Nanobody design against bacterial ribonuclease 3

The surface in question on bacterial ribonuclease 3, an enzyme that cuts double-stranded RNA, was formed by the ends of helices and the loops beside them. It mixed acidic, polar and aromatic side chains. The binder was a 118-residue nanobody (VHH). All structures and binding outcomes described here were computed, and none was measured.

Target sequence: MSSQEGVYIQLLVQEEKNVLNAISFLKLPGCIGKDTLFVALVHKSYAYENSGENRKLISNERLEFLGDAVLELVISEFLFNNYDLTEGEMSKARAVIGSETILSKVAQNIGLNNFLFLGKGEEMQGGRKKSSILSDALEALFAAIYLCCGYEKVKEYIINNMKEYIEDAVEGNLFLDYKTKLQEITQDYAKKLPEYILLNVSGPPHSRKYKVAVKLEDKILGIGEGFSKKFAEQLAAKAACEKIIEDKKEGKERNFKNGQSKKD

Starting nanobody: QVKLEESGGGLVQAGGSLRLSCAASGSTRGGYRMGWFRQAPGKEREFVADIRALTKTTYYADSVKGRFTIYRDNYKNTVYLQMNSLKPEDTAVYYCNAINSRRNQEYWGQGTQVTVSS

Computed backbone of the complex, before any changes:
């Protein structure tokens, strides 16, 4: 007991009931500690509202900090051991897998949102569905499993619950930023948006190969191919960005601004 | 860089069974969607089945659903196609296929003949 905190912290009956239900529902390893799991489920709004002279609660923020590192290690190790990816490709895949978007989807899929302790104000504002709150809680949950059960248990839990997203990221759900970059370039000096045109599709419905061109007005700027339309578009945009940079060195930027580009 | 070797084809009576195998070499790390296409004489190559590496999610052509089962052993880098209740129209050269969508890489085996006699 620490006199600096003022009181011992005990779980309320409803808090303990919720934590025990979470252990079962989330399929957590039996080594998970109720106290550590409780902290992982506590959003700072709940800790603020439910702390007072007799009770001091801590939020999941420190567990989130640790959980971010645990997740990064698990994903880095998994990519390194299982895929022929470059360091750059592994870095991009890891960033997508650990993104707020993906972590919030995983949290919802396992039902973590149902067990969060939120303050009344945060609950009324829809905090139980906010992606940042869900993402942070999931990382805190990973930290709790790590602290109570060790690395191999949390690795198993992470991989089992994130398999589909890991595979999607590796297979080409990494978004190259070239479409956004091309849009910015063409808006800046040509006041026009690029247009993507599907040239060809082959293969079965769930594994099609796409060939895409990107145009500005009637001029083809680039062509890309890939096993998703989105990836083919990114490669077309990459080629276009490279061509525009080369054309600027040779003064062809004037032709775009005048709208005198030759049709493909 | 990836080589695919099919085996298990042959002659079988209608209603019979065969199991095709496709072993991948040259790539020791997963991430390939692997599967089977087939081509009957005078026809275009058509999709039969495939399976994802990590999730093991499977897809089947409508013509083979319920009769064929695809599965994989990632330790052996091998995909299998269990073909049951075979029909004469299943007669074709069966090709193993591996796709790395991230790298825009696609590999094919040389094919194995399956002949279903009436």
């Amino acid at each position: 007991m620490s006199s600096q905190e003022g009181v011992y912290i005990q779980l309320l009956v409803q808090e303990e009931k919720n934590v025990l239900n979470a252990i079962s529902f989330l399929k957590l390893p039996g080594c998970i500690g109720k106290d550590t799991l409780f902290v992982a489920l506590v959003h700072k709004s709940y800790a603020y509202e439910n702390s007072g002279e007799n009770r001091k609660l801590i939020s999941n923020e420190r567990l989130e900090f640790l959980g971010d590192a645990v997740l990064e290690l698990v994903i880095s190790e998994f990519l390194f051991n299982n895929y022929d990816l470059t360091e750059g490709e592994m870095s991009k895949a890891r960033a997508v897998i650990g993104s707020e978007t993906i972590l919030s989807k995983v949290a919802q899929n396992i039902g973590l949102n149902n067990f969060l302790f939120l303050g009344k104000g945060e609950e009324m504002q829809g905090g139980r569905k906010k992606s940042s709150i869900l993402s942070d809680a999931l990382e805190a949950l990973f930290a709790a499993i790590y602290l109570c059960c060790g690395y191999e248990k949390v690795k198993e839990y992470i991989i089992n619950n994130m398999k589909e997203y890991i595979e999607d990221a590796v297979e080409g759900n990494l978004f190259l930023d070239y479409k956004t970059k091309l849009q910015e370039i063409t808006q800046d000096y040509a006041k026009k948006l690029p247009e993507y045109i599907l040239l060809n599709v082959s293969g079965p419905p769930h594994s099609r190969k796409y060939k895409v061109a990107v145009k500005l007005e009637d001029k083809i700027l680039g062509i890309g191919e890939g096993f998703s339309k989105k990836f083919a578009e990114q490669l077309a945009a990459k080629a276009a960005c490279e061509k525009i940079i080369e054309d600027k060195k040779e003064g062809k930027e004037r032709n775009f601004k005048n709208g005198q580009s030759k049709k493909d | 860089q990836v080589k695919l070797e099919e085996s298990g084809g042959g002659l079988v009576q209608a209603g019979g069974s065969l199991r095709l195998s496709c072993a991948a070499s040259g790539s020791t790390r997963g991430g390939y969607r692997m599967g089977w296409f087939r081509q009957a004489p005078g026809k275009e190559r058509e999709f039969v089945a495939d399976i994802r590496a990590l999730t093991k999610t499977t897809y089947y052509a409508d013509s083979v659903k319920g009769r064929f089962t695809i599965y994989r052993d990632n330790y052996k880098n091998t995909v299998y196609l269990q073909m049951n209740s075979l029909k004469p129209e299943d007669t074709a050269v069966y090709y193993c296929n591996a796709i790395n969508s991230r790298r825009n890489q696609e590999y094919w085996g040389q094919g194995t003949q399956v002949t279903v006699s009436s």

Residues were numbered sequentially along each chain, without an antibody numbering scheme. Each trial placed mutations in the best nanobody so far, called the template, and was compared with it. The starting design could not be placed reliably on the target.

Trial 1. Versus the template, R29S in CDR1 with A53H in CDR2 was predicted to bind worse. The pair removed a long, positive side chain and replaced a methyl group with an imidazole ring. Neither nanobody had a dependable placement, so contacts could not explain the loss or assign it to one mutation. Both were dropped.

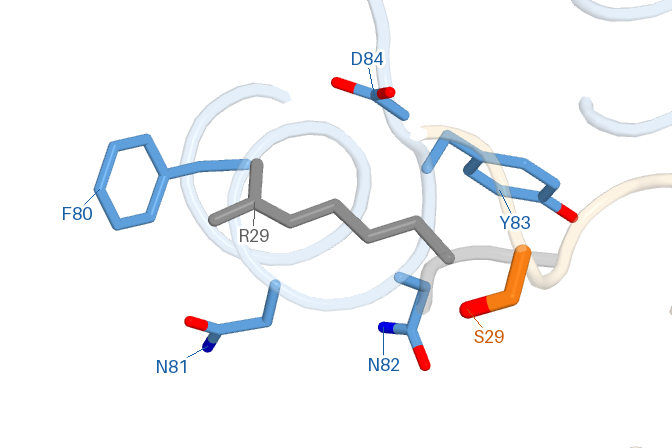
R29S near target residues F80, N81, N82, Y83 and D84, with the old side chain gray, the new one orange and the target's residues blue. Dashes in these pictures mark polar contacts in a single prediction; the text goes by what most predictions agree on, which may be fewer bonds.

Trial 2. For this binder, R29M was computed to be roughly binding-neutral. Methionine kept much of arginine's length without its charge, and it made no consistent contact with the target. The result suggested that the charge at binder position 29 was dispensable at this stage. The template kept R29.

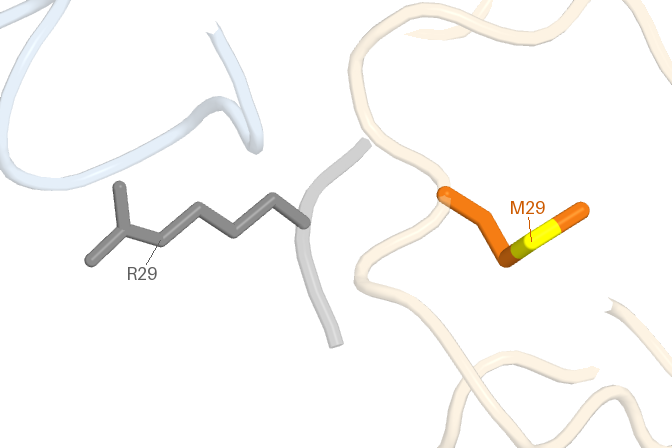
R29M, with the old binder laid onto the new pose and no target residue close enough to be drawn.

Trial 3. R33P in CDR1 with R52L in CDR2 weakened the predicted affinity. Two positive charges were removed, and proline also restricted the backbone. Losing arginines could be costly against an acidic surface, but the binding geometry was uncertain before and after, so this remained a guess. Both arginines stayed.

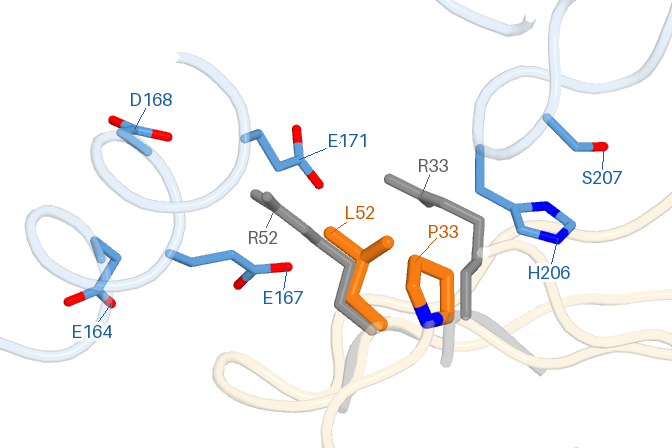
R52L and R33P, with target residues E164, E167, D168, E171, H206 and S207.

Trial 4. Grafting Q105Y onto the template loosened its modelled grip on the target. A flexible amide in CDR3 became a bulky aromatic ring. With no trustworthy arrangement for either complex, the cause was unclear, and Q105 was retained.

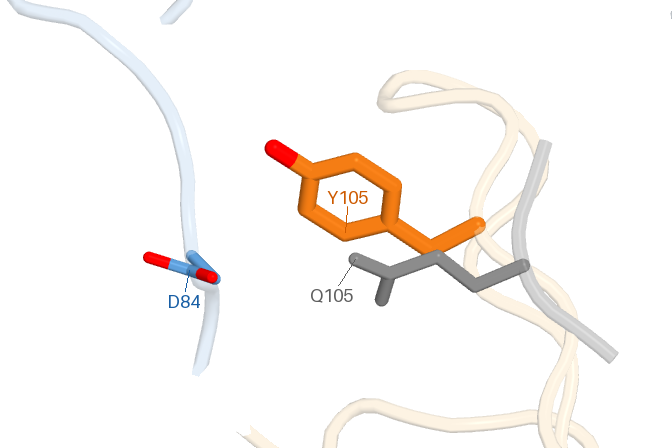
Q105Y, with target residue D84.

Trial 5. Engineered into the template together, R29L and Q105I were predicted to loosen binding. Both put aliphatic groups in place of polar ones, and the nanobody's position remained unresolved. Both replacements of binder Q105 had now appeared in poorer designs, although here R29L could have been responsible. Neither mutation was kept.

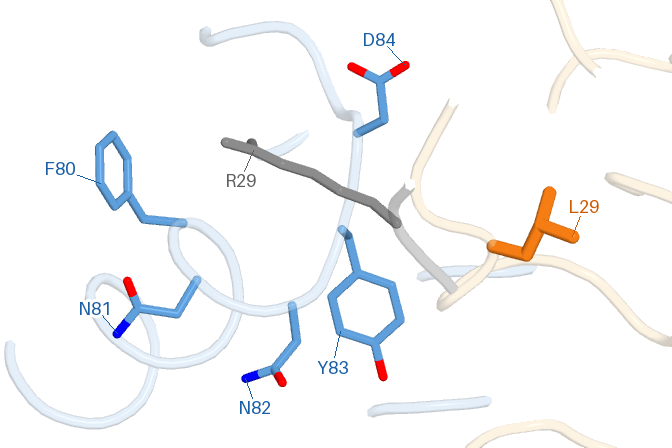
R29L, with target residues F80, N81, N82, Y83 and D84.

Trial 6. Compared with the template, R102K in CDR3 was expected to bind worse. Lysine preserved the positive charge but lacked arginine's flat guanidinium group, which can donate hydrogen bonds in several directions. That hinted that charge alone was insufficient here, though no reliable contacts were available to confirm it. R102 stayed.

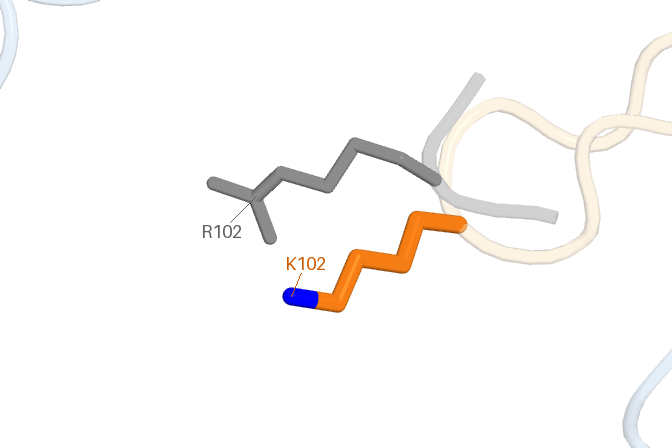
R102K, with the old binder laid onto the new pose and no target residue near enough to be shown.

Trial 7. For this binder, A53R with R102I made little difference to predicted binding. In effect, a positive charge moved from CDR3 to CDR2, and the model still found no convincing placement. Either both mutations were tolerated or one offset the other, so R102 could not be called indispensable. The template was unchanged.

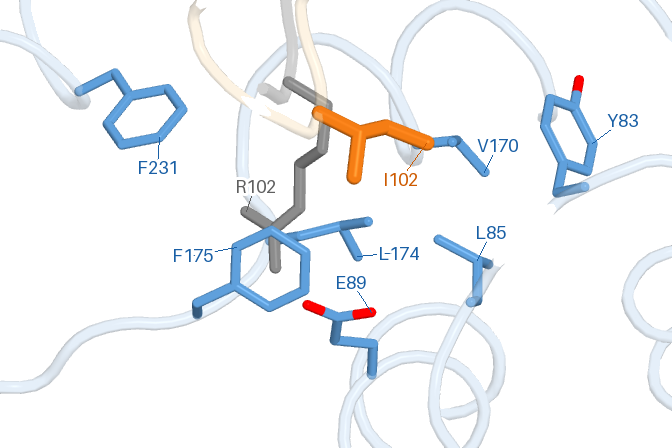
R102I, with target residues including Y83, L85, E89 and V170.

Trial 8. The combination of R33Y and S101F weakened the computed affinity. It placed aromatic rings in CDR1 and CDR3 at the expense of an arginine and a small serine. As in trial 3, a poorer design lacked binder R33, but again a second mutation and an uncertain geometry obscured the cause. The pair was discarded.

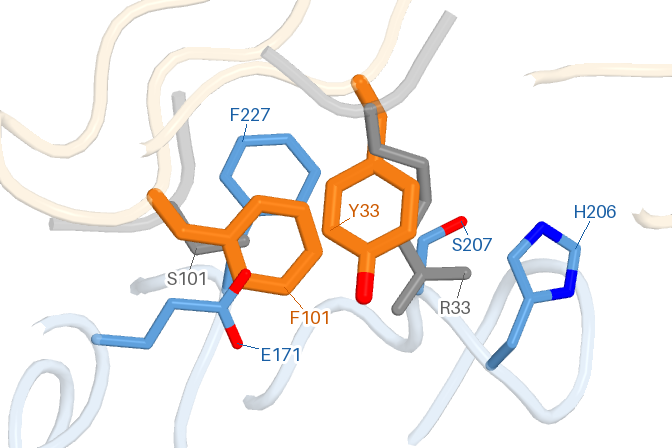
S101F and R33Y, with target residues E171, H206, S207 and F227.

Trial 9. Grafting L54D and E106F onto the template loosened its predicted grip. CDR2 traded a hydrophobic side chain for an acid, while CDR3 traded an acid for a ring. The aspartate may have been unwelcome near the target's own acids, but neither complex was defined well enough to tell. Both mutations were left behind.

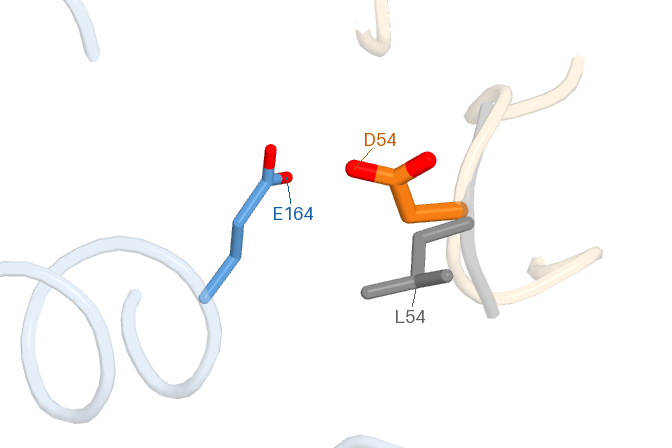
L54D and target residue E164, with the old binder laid onto the new pose.

Trial 10. Engineered into the template, the E106Q mutation tightened predicted binding. The nanobody now had an interpretable position, in which its Q106 formed a hydrogen bond with target S207. Glutamine kept the shape of glutamate while removing the charge and adding a hydrogen-bond donor. Less repulsion from an acidic target and a suitable partner for the serine were both plausible reasons. E106F had also removed the charge, but with a very different side chain and alongside L54D. E106Q was carried forward.

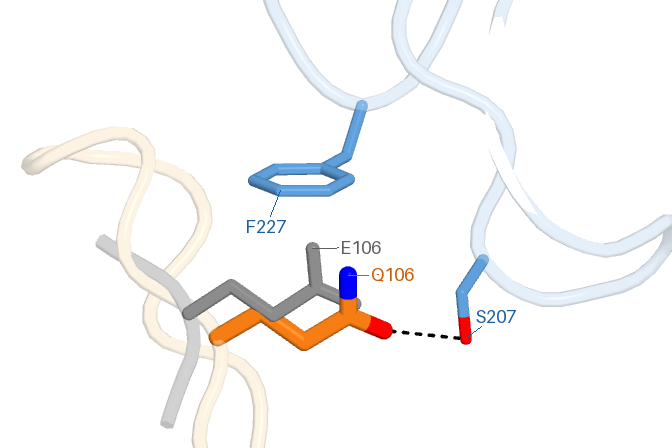
E106Q, with target residues S207 and F227.

Trial 11. Versus the template, S101V was predicted to bind better. Binder S101 had rested against target F227, whereas V101 packed against target E171. Binder R102 also came to lie against E171, and binder R29 against target N82. Meanwhile, target H206 lost its packing with binder F37 and its hydrogen bond with binder D50. A compact, branched side chain may have suited the nonpolar stem of E171 and helped seat CDR3. The much larger phenylalanine of trial 8 had never been tested alone, so it set no firm size limit. S101V joined the template.

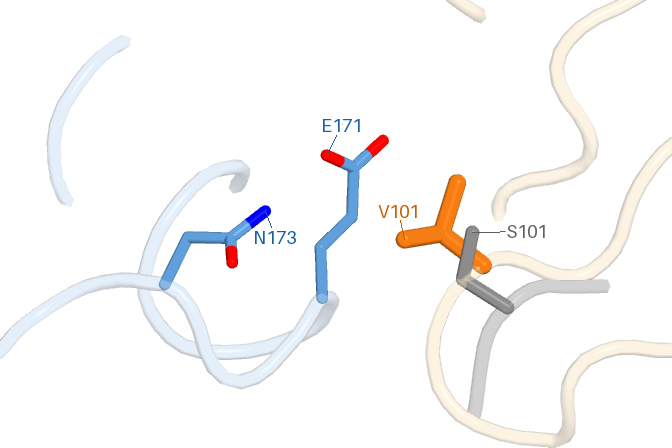
S101V and target residues E171 and N173, with the old binder laid onto the new pose.

Trial 12. For this binder, D50I in CDR2 with N97L in CDR3 was computed to help binding. Neither position held a persistent target contact before or after, and binder R29 lost its packing against target N82, so the contacts did not explain the gain. The hydrophobic replacements may have supported the loops from within the nanobody, or removing another acid may have helped. Their contributions could not be separated, and both were adopted.

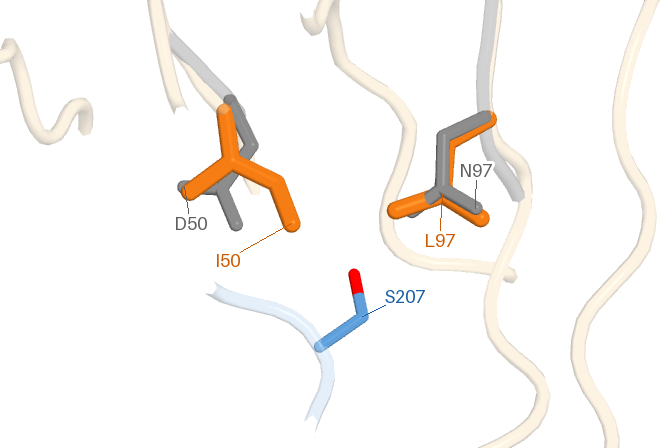
D50I and N97L, with target residue S207 and the old binder laid onto the new pose.

Trial 13. L54I with L97V weakened the predicted affinity sharply. Binder L54 had packed against target F78, K163, I166 and E167. Isoleucine kept most of those contacts and its backbone hydrogen bond to E167, but exchanged target I166 for Y83. Binder position 97 remained without a lasting target contact.

The nanobody also shifted. Its V101 and R102 came away from target E171, and R102 left target L85. New hydrogen bonds, from binder S27 to target D84 and from binder R45 to the backbone of target H206, did not compensate, nor did binder R33 packing on E171. Both mutations moved the side-chain branch closer to the backbone, which might have spoiled the fit at position 54 or the support from position 97. Both leucines were retained.

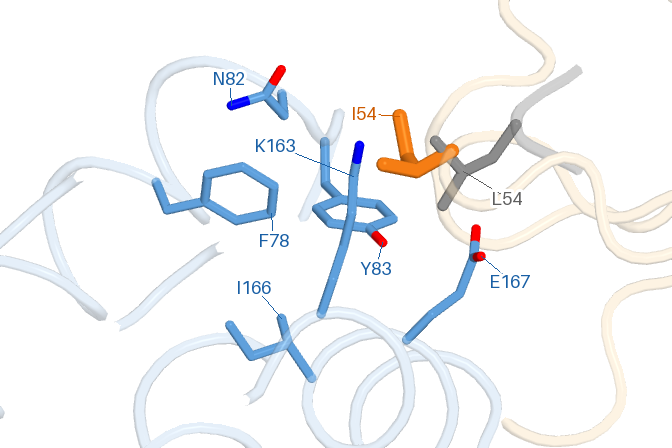
L54I, with target residues F78, N82, Y83, K163, I166 and E167.

Trial 14. Grafting G31N and A53W onto the template improved its modelled grip. Binder G31 had only grazed target Y83 and E171, whereas N31 packed against target D84 and hydrogen-bonded to its backbone. Binder R103 gave up its own bond to that backbone. Binder W53 kept the backbone hydrogen bond that alanine had made to target E167 and added packing against target N82 and Y83. Binder G30 also gained a backbone-to-backbone hydrogen bond with N82.

The amide appeared to suit exposed backbone, and the broad indole ring the surface next to it. Neither mutation could be credited alone, and the earlier histidine and arginine at position 53 had also come with other changes. Both G31N and A53W were carried forward.

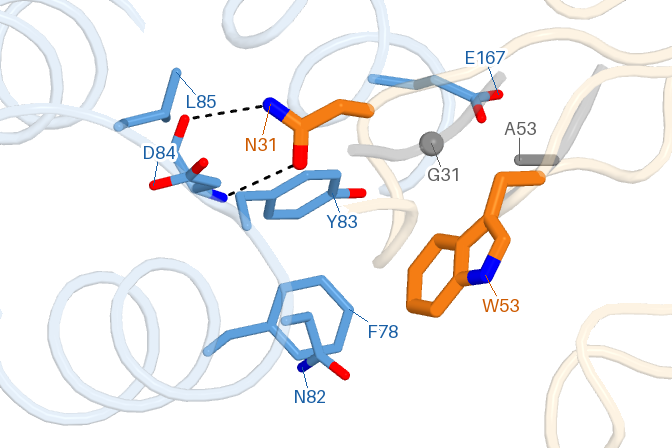
A53W and G31N, with target residues F78, N82, Y83, D84, L85 and E167.

Trial 15. Engineered into the template, G30K was predicted to loosen binding greatly. Binder K30 packed against target D84, but glycine's backbone hydrogen bond with target N82 was gone, and binder N31 lost both its packing and its hydrogen bond with D84. Binder W53 gained contact with target F78, and binder R103 recovered its bond to the D84 backbone, without rescuing the design. Glycine probably allowed a close approach or a loop shape that lysine could not, and putting a positive charge beside an acid did not make up for that. G30 stayed.

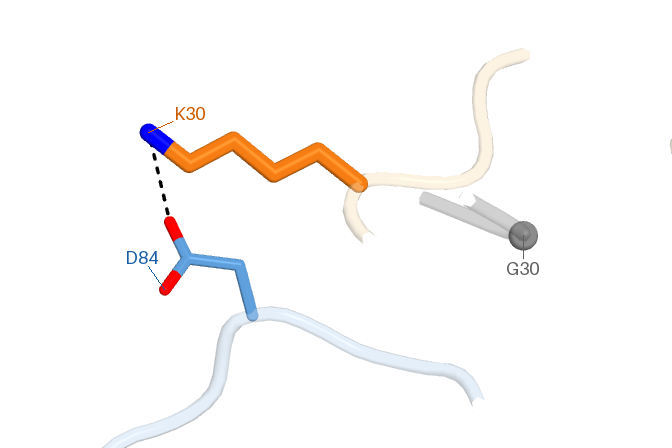
G30K and target residue D84, with the old binder laid onto the new pose.

The best design overall came from trial 14 and carried G31N, D50I, A53W, N97L, S101V and E106Q. It was predicted to bind far better than the starting nanobody, with a well-defined interface.

Final nanobody: QVKLEESGGGLVQAGGSLRLSCAASGSTRGNYRMGWFRQAPGKEREFVAIIRWLTKTTYYADSVKGRFTIYRDNYKNTVYLQMNSLKPEDTAVYYCLAINVRRNQQYWGQGTQVTVSS

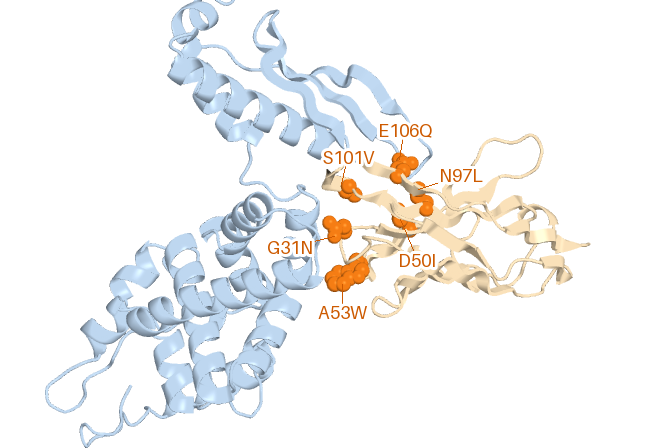
The whole final complex, with the target pale blue, the binder pale orange and the side chains that differ from the start as orange spheres.

Taken together, the predictions favored arginines facing the target's acids. In the final model, binder R52 formed salt bridges with target E167, D168 and E171, binder R33 with E171, and binder R102 and R103 with target E89. R102 also hydrogen-bonded to the backbones of target A169 and V170.

Around these charges, the models favored close nonpolar fits: binder L54 against target F78, K163, I166 and E167, a broad ring at binder position 53 against target N82 and Y83, and a compact valine at 101 against target E171 and F227. The backbone of binder residues 53 to 55 hydrogen-bonded to E167, as did the T55 side chain, while framework F37 and F47 lay against target P204 and H206, respectively. In CDR1, binder R29, G30 and N31 bonded to the backbones of target N81, N82 and D84, in that order. Glutamine at 106 and the hydrophobic pair at 50 and 97 were favored too, although none held a steady target contact in the final model.

The predictions argued most strongly against lysine in place of binder G30 and against combining L54I with L97V. More tentatively, they discouraged acids at 54 or 106, lysine at 102, and replacing R33, R52 or Q105.